# Point mutations in a minibinder against a DUF721 domain-containing protein

The target is a DUF721 domain-containing protein from Chloroflexota.

Target sequence: MVRVRDAKPEELAPKPRKPRALSPRQLAIKRREATLDKVLNELGAGPASWIKKIELEDNEKLVTIRAAVARQIKASGSTVNLGVRNGAIYLSRGPIPGGRGGRRKKSA

Starting minibinder sequence: HHFSRSEREEIIDLTIDFLYEALLNGPSEEFIDALEDYAGDVVLAMESGDSSSEAIRKAFLDLVDLFDANEKLSTSNPEVARYYNKIRAIKAAQ

Predicted starting complex, target first:
Amino acid sequence: MVRVRDAKPEELAPKPRKPRALSPRQLAIKRREATLDKVLNELGAGPASWIKKIELEDNEKLVTIRAAVARQIKASGSTVNLGVRNGAIYLSRGPIPGGRGGRRKKSA
Amino acid sequence: HHFSRSEREEIIDLTIDFLYEALLNGPSEEFIDALEDYAGDVVLAMESGDSSSEAIRKAFLDLVDLFDANEKLSTSNPEVARYYNKIRAIKAAQ
Repeated sequence: MVRVRDAKPEELAPKPRKPRALSPRQLAIKRREATLDKVLNELGAGPASWIKKIELEDNEKLVTIRAAVARQIKASGSTVNLGVRNGAIYLSRGPIPGGRGGRRKKSA
Repeated sequence: HHFSRSEREEIIDLTIDFLYEALLNGPSEEFIDALEDYAGDVVLAMESGDSSSEAIRKAFLDLVDLFDANEKLSTSNPEVARYYNKIRAIKAAQ
């Protein structure tokens, strides 16, 4: 004799897949995210006058690294300012002339 | 059509968000390499303030072709769709 019961909508949802091993590209992205998170935390805990420079490796494109930095700033809710000059990326809680992050402050 | 400062900043932000999503979830290294080049051109043009419609139009058309070849990326990410719609609206205003 069959049994009938009410079902919840969650019972129809697909099971989450277990994570598989990350590709070399995905691993590099995750390592970069971890490095950037540490840099932003260090800048947040340190003097506002600190300036950090991110130098590109030979196989890295500026737009890609800039995108990773901007995303990490947004994701962490950080007030660190991002600026680009002479093909390098600079980070500081202080203003960076011509930088993007500094223009979002309303107090100045 | 000349992009305002606000429009240029929005296009840069959207391009960066899209590039990062594609870096994580893109279908191939060839797609990622092509996207980095086109995104680089768009960002450079927008930051320089010389956002000539010829260079921007070519980069957008190349991006549209790249998306059309990769339906899975286009349909699985609402930020890609939002980027698409925004870029097409700005281009149509020209």

All structures and binding outcomes described here come from computational prediction, and none has been measured.

## E47Y

Predicted affinity falls when E47Y is introduced into the starting design, which serves as the initial baseline. Glu47, in the binder's second helix, forms a salt bridge with target Arg66. Tyrosine removes the negative charge and adds a bulky ring, and the mutant cannot be placed reliably on the target. Loss of the charge pair is a plausible cause.

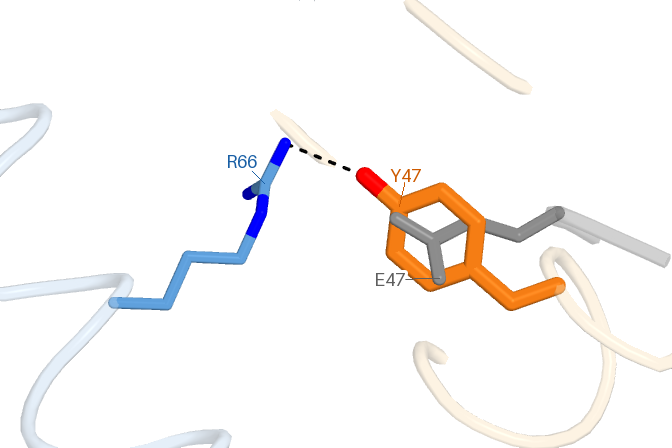
E47Y beside target Arg66, with the old side chain in gray, the new one in orange and the target in blue. Each close-up shows one of several predicted models, with close polar atoms joined by dashes; some don't hold up in repeat predictions, and the text doesn't count them.

## L24Y

L24Y is predicted to be neutral, and the baseline is unchanged. At the end of the binder's first helix, Leu24 makes a backbone hydrogen bond with target Gln26 and rests against target Ile29. Tyrosine preserves both interactions, suggesting that there is room here for a larger side chain. A salt bridge also appears between binder Glu9 and target Arg100, with no evident net benefit.

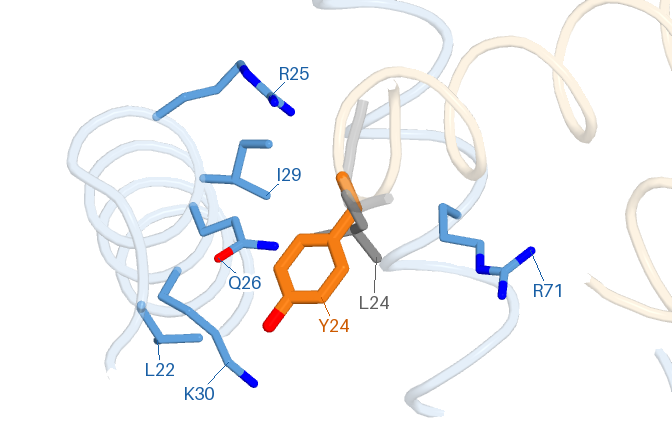
L24Y with target Leu22, Arg25, Gln26, Ile29, Lys30 and Arg71.

## E29W and V43M

Together, E29W and V43M are predicted to be damaging. Both lie in the binder's second helix, where Glu29 lies against target Arg25 and pairs with its charge, while Val43 contacts target Val63. The double mutant has no well-defined binding mode. Either the missing carboxylate or the longer methionine could be responsible, and their effects cannot be separated.

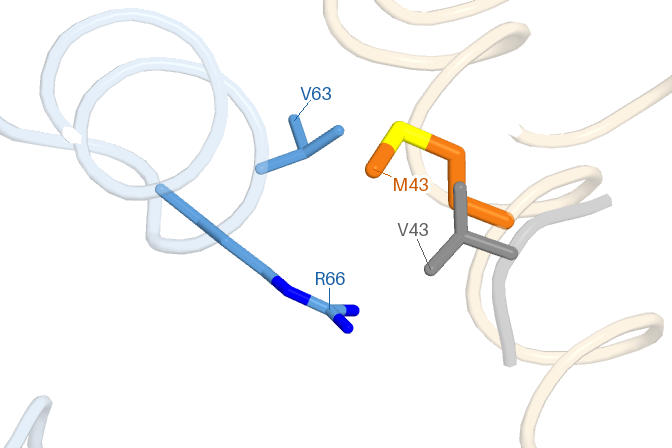
V43M with target Val63 and Arg66.

## G40F

The G40F mutation lowers predicted affinity. Gly40, in the binder's second helix, only grazes target Val63. A phenylalanine could in principle extend this hydrophobic contact, but the modelled complex becomes uncertain. The helix may pass too close to the target to accommodate a ring.

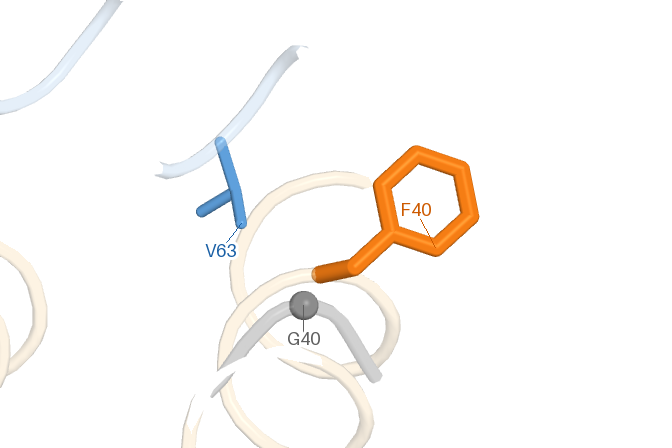
G40F next to target Val63.

## L23R and E29D

Combining L23R with E29D is predicted to be deleterious. In the baseline, Leu23 of the binder's first helix sits against target Thr64 and makes a backbone hydrogen bond with target Arg25, the salt-bridge partner of binder Glu29. The mutant yields no dependable bound structure. Arginine at position 23 would bring a positive charge near target Arg25, and aspartate shortens the acidic side chain, but this mutant alone cannot show which matters.

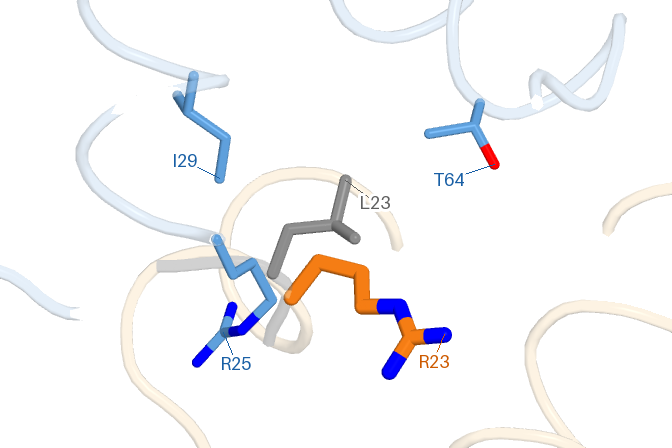
L23R among target Arg25, Ile29 and Thr64.

## L24G

With L24G, predicted affinity falls. Glycine removes the binder side chain that touches target Ile29, and the binder's position becomes unclear. The backbone hydrogen bond with target Gln26 needs no particular binder side chain, although glycine may loosen the helix end that presents it. Since tyrosine is tolerated, the position appears to need some bulk or helical stability more than leucine specifically.

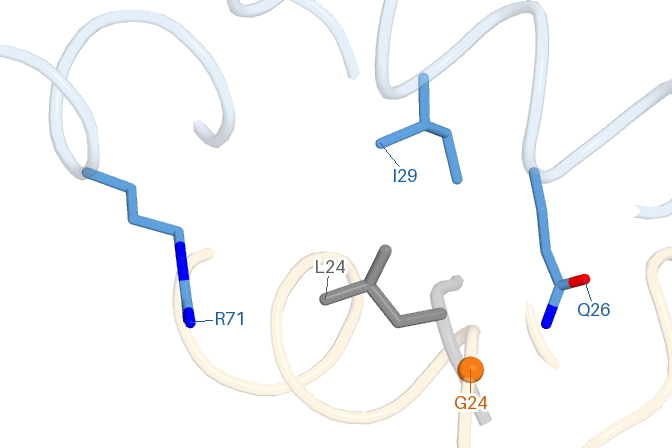
L24G, superimposed on the baseline pose, with target Gln26, Ile29 and Arg71.

## I16V and E36P

The mutant carrying I16V and E36P has lower predicted affinity than the baseline. Binder Ile16, in the first helix, nestles against target Arg66 and Ala67. Binder Glu36, in the second, lies along target Lys61 and hydrogen bonds to target Thr64. The new contacts cannot be assigned with confidence. Valine offers less hydrophobic surface, while proline lacks the polar group and tends to disrupt helices, so either could contribute.

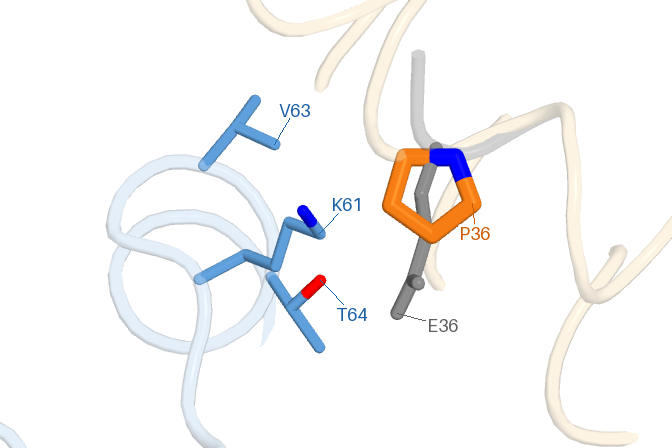
E36P with target Lys61, Val63 and Thr64.

## Y20E

Y20E is predicted to be damaging. Tyr20, in the binder's first helix, hydrogen bonds to target Glu33 and fits against target Ala68 and Arg71. With glutamate, no convincing docked arrangement emerges. The mutation probably sacrifices aromatic packing while placing a negative charge near that of target Glu33.

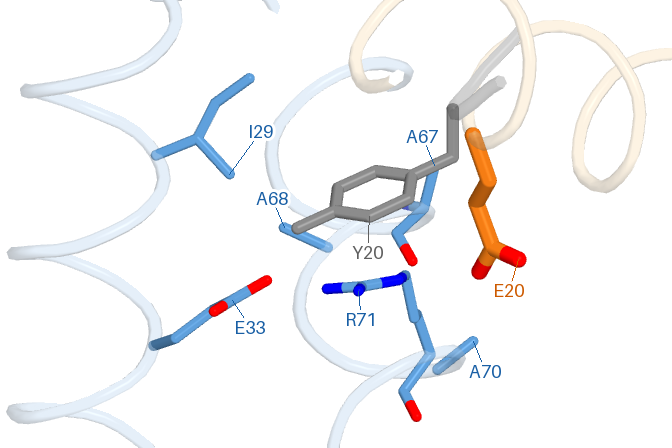
Y20E with target Ile29, Glu33, Ala67, Ala68, Ala70 and Arg71.

## F67L

Predicted affinity rises with F67L, and this mutant becomes the baseline. Position 67 lies in the binder's third helix, and neither phenylalanine nor leucine makes a persistent contact with the target. The contacts therefore do not explain the gain, though an indirect effect on the packing of the binder's helices is possible.

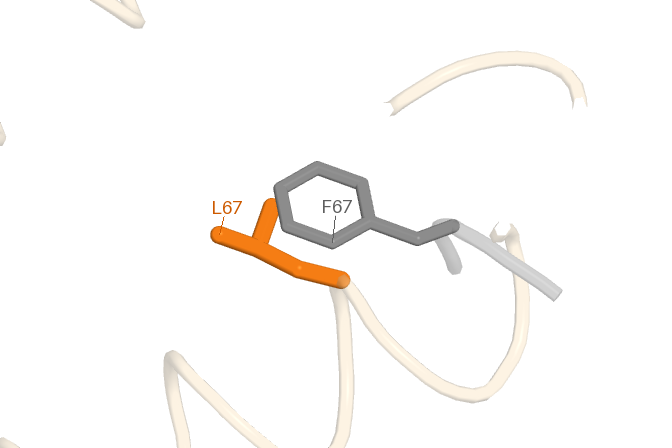
F67L in the binder, with no target residue near enough to be shown.

## E29D

On the F67L baseline, E29D is predicted to be tolerated but offers no gain, and it is not retained. Binder Asp29 keeps the salt bridge with target Arg25 while losing the packing that the longer glutamate provides. Charge thus seems more important than length here. The result also points to L23R as the likelier liability in the earlier pair, although the backgrounds differ.

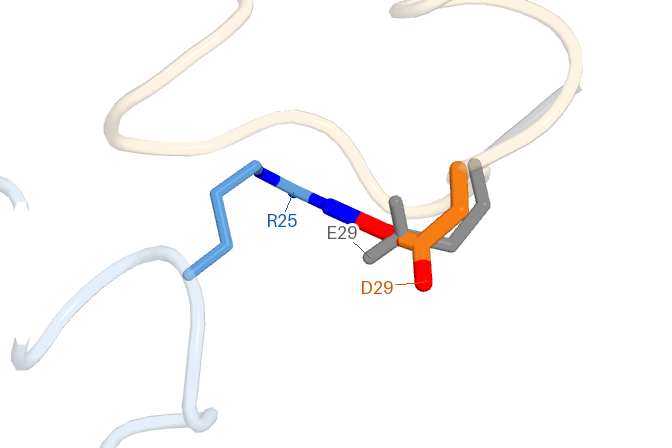
E29D beside target Arg25.

## L19W

L19W causes a large fall in predicted affinity. Leu19, in the binder's first helix, makes a hydrophobic contact with target Val63, whereas the tryptophan mutant does not settle into a credible complex. Tryptophan is also hydrophobic, so size and shape are the likely problem: its double ring may not fit between the two proteins.

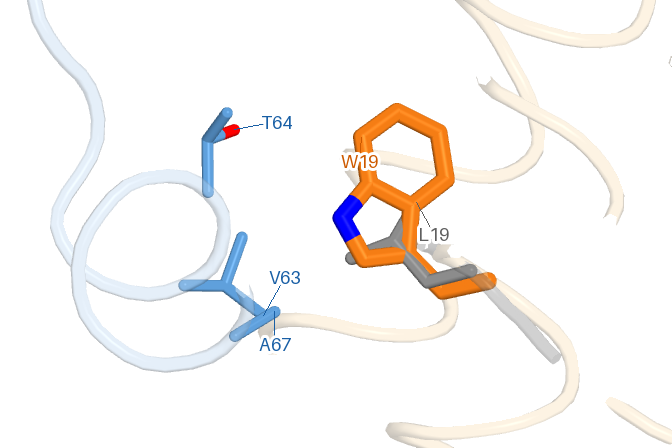
L19W with target Val63, Thr64 and Ala67.

## I16L

I16L is predicted to be beneficial and joins F67L in the baseline. Binder Leu16 contacts target Arg66 and Ala67, just as isoleucine does, and farther along the helix binder Leu23 gains packing against target Arg25. Leucine branches farther from the backbone and generally favors helices more than isoleucine does. Either property might improve how the first helix is seated, but the unchanged partners at position 16 leave the cause open.

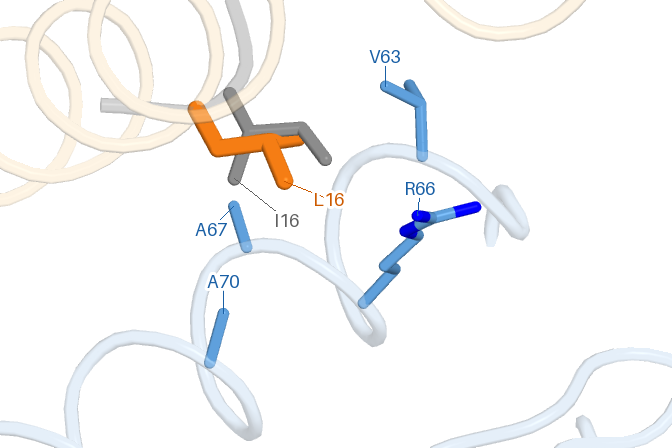
I16L with target Val63, Arg66, Ala67 and Ala70.

## L24Y on the I16L and F67L background

Predicted affinity holds about level when L24Y is added to this baseline, so the mutation is not carried forward. Binder Leu24 here makes only the backbone hydrogen bond with target Gln26. Tyrosine keeps it and adds packing against target Gln26, Ile29 and Lys30.

Elsewhere, binder Tyr20 loses contact with target Ala67 and Ala68, and binder Leu23 exchanges its packing against target Arg25 for a backbone hydrogen bond. These shifts may offset the local gain.

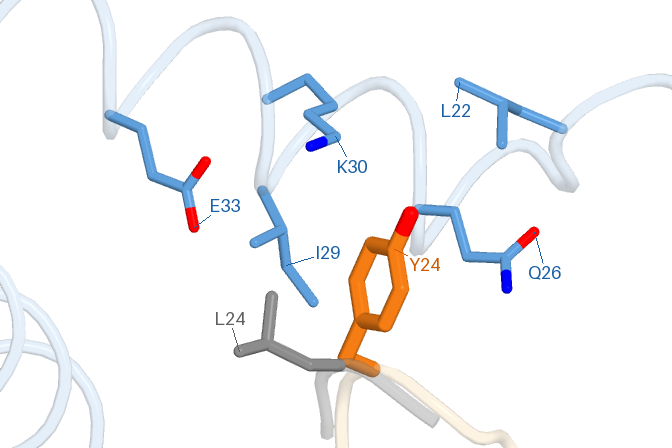
L24Y with target Leu22, Gln26, Ile29, Lys30 and Glu33.

## L19I

The L19I mutation is predicted to be deleterious. In the current baseline, binder Leu19 lies against both target Val63 and Ala67, whereas isoleucine only brushes Ala67. Binder Val43 also loses its contact with target Arg66. Because the two isomers are the same size, this result and that of L19W suggest a site that is selective for the shape of leucine.

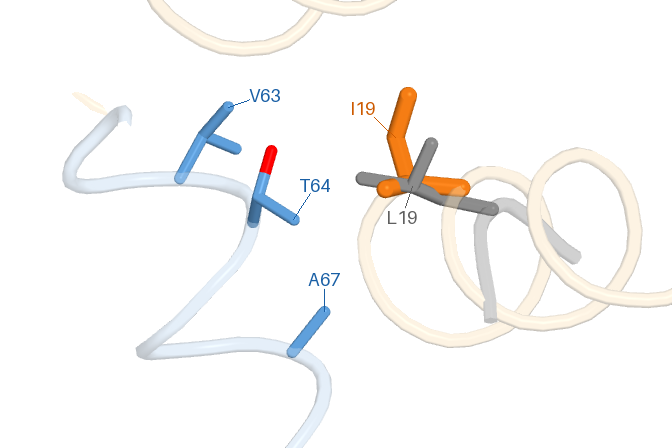
L19I with target Val63, Thr64 and Ala67.

## E21D and L24Y

The combination of E21D and L24Y is predicted to be advantageous, and both enter the baseline. In the binder's first helix, Asp21 maintains the salt bridge that Glu21 makes with target Arg71. Binder Tyr24 keeps the backbone hydrogen bond with target Gln26 and again spreads over target Gln26, Ile29 and Lys30. Binder Asp13 gains a salt bridge with target Arg100, while binder Leu23 no longer rests against target Arg25.

L24Y alone is neutral on the same background, so the gain appears to require E21D, either by itself or in concert with the tyrosine. The shorter acid may hold target Arg71 in a position that suits the neighboring binder Tyr20, whose packing is not lost this time.

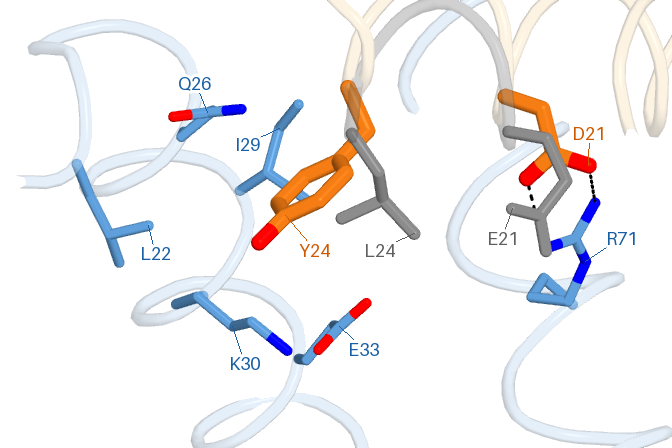
L24Y and E21D with target Leu22, Gln26, Ile29, Lys30, Glu33 and Arg71.

## E36N

Predicted affinity falls with E36N, and glutamate is kept. In the baseline, binder Glu36 lies along target Lys61, forms a salt bridge with it and hydrogen bonds to target Thr64. Asparagine preserves the packing and the hydrogen bond and adds a contact with target Val63, but its neutral amide cannot form the salt bridge. The charge pair is apparently worth more than the added contact.

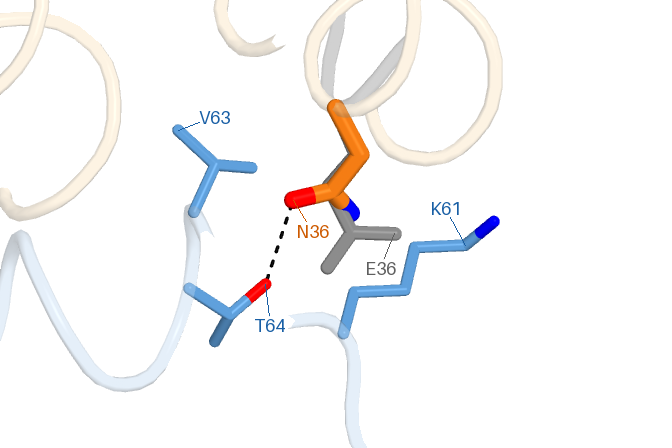
E36N with target Lys61, Val63 and Thr64.

## The design with I16L, E21D, L24Y and F67L

The best design carries I16L, E21D, L24Y and F67L. Its predicted affinity is far higher than that of the starting design, and its interface is modelled with confidence.

Final minibinder sequence: HHFSRSEREEIIDLTLDFLYDALYNGPSEEFIDALEDYAGDVVLAMESGDSSSEAIRKAFLDLVDLLDANEKLSTSNPEVARYYNKIRAIKAAQ

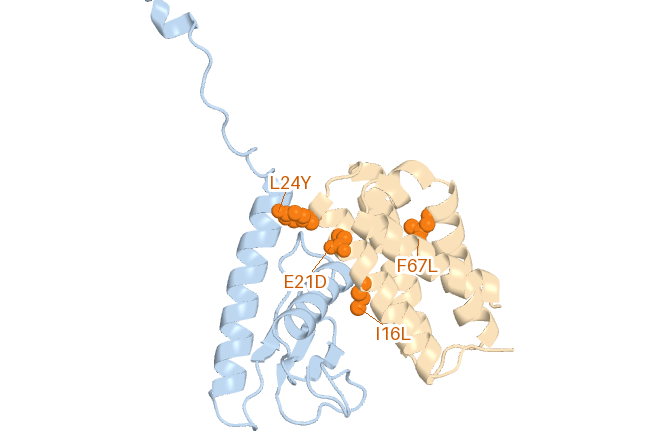
The whole final complex, with the target in pale blue, the binder in pale orange and the side chains that differ from the start as orange spheres.

The predictions favor a binder whose first helix supplies closely fitted hydrophobic and aromatic side chains. Leucine is preferred to isoleucine both at position 16, against target Arg66 and Ala67, and at position 19, against target Val63. Binder Tyr20 reaches target Ile29, Ala67, Ala68 and Arg71 while hydrogen bonding to Glu33, and binder Leu23 covers target Thr64. Position 24 accepts leucine or tyrosine, with tyrosine accompanying Asp21 in the best design. In the second helix, Val43 rests against target Arg66, and away from the interface leucine is favored over phenylalanine at binder position 67.

Around this core, the modelled interface matches the target's basic residues with acidic binder side chains. Binder Asp13 pairs with target Arg100, Asp17 with Arg71 and Lys74, Asp21 with Arg71, Glu29 with Arg25, Glu36 and Asp37 with Lys61, and Glu47 with Arg66. Either acid serves at position 29, while the roles of positions 13, 17 and 37 rest on modelled contacts alone.

The predictions argue against removing the charge at binder positions 36 and 47, placing large rings at 19 or 40, replacing Tyr20 with an acid, and reducing position 24 to glycine. Arginine at 23 and proline at 36 also look unfavorable, as does the pairing of tryptophan at 29 with methionine at 43, although that evidence comes only from double mutants.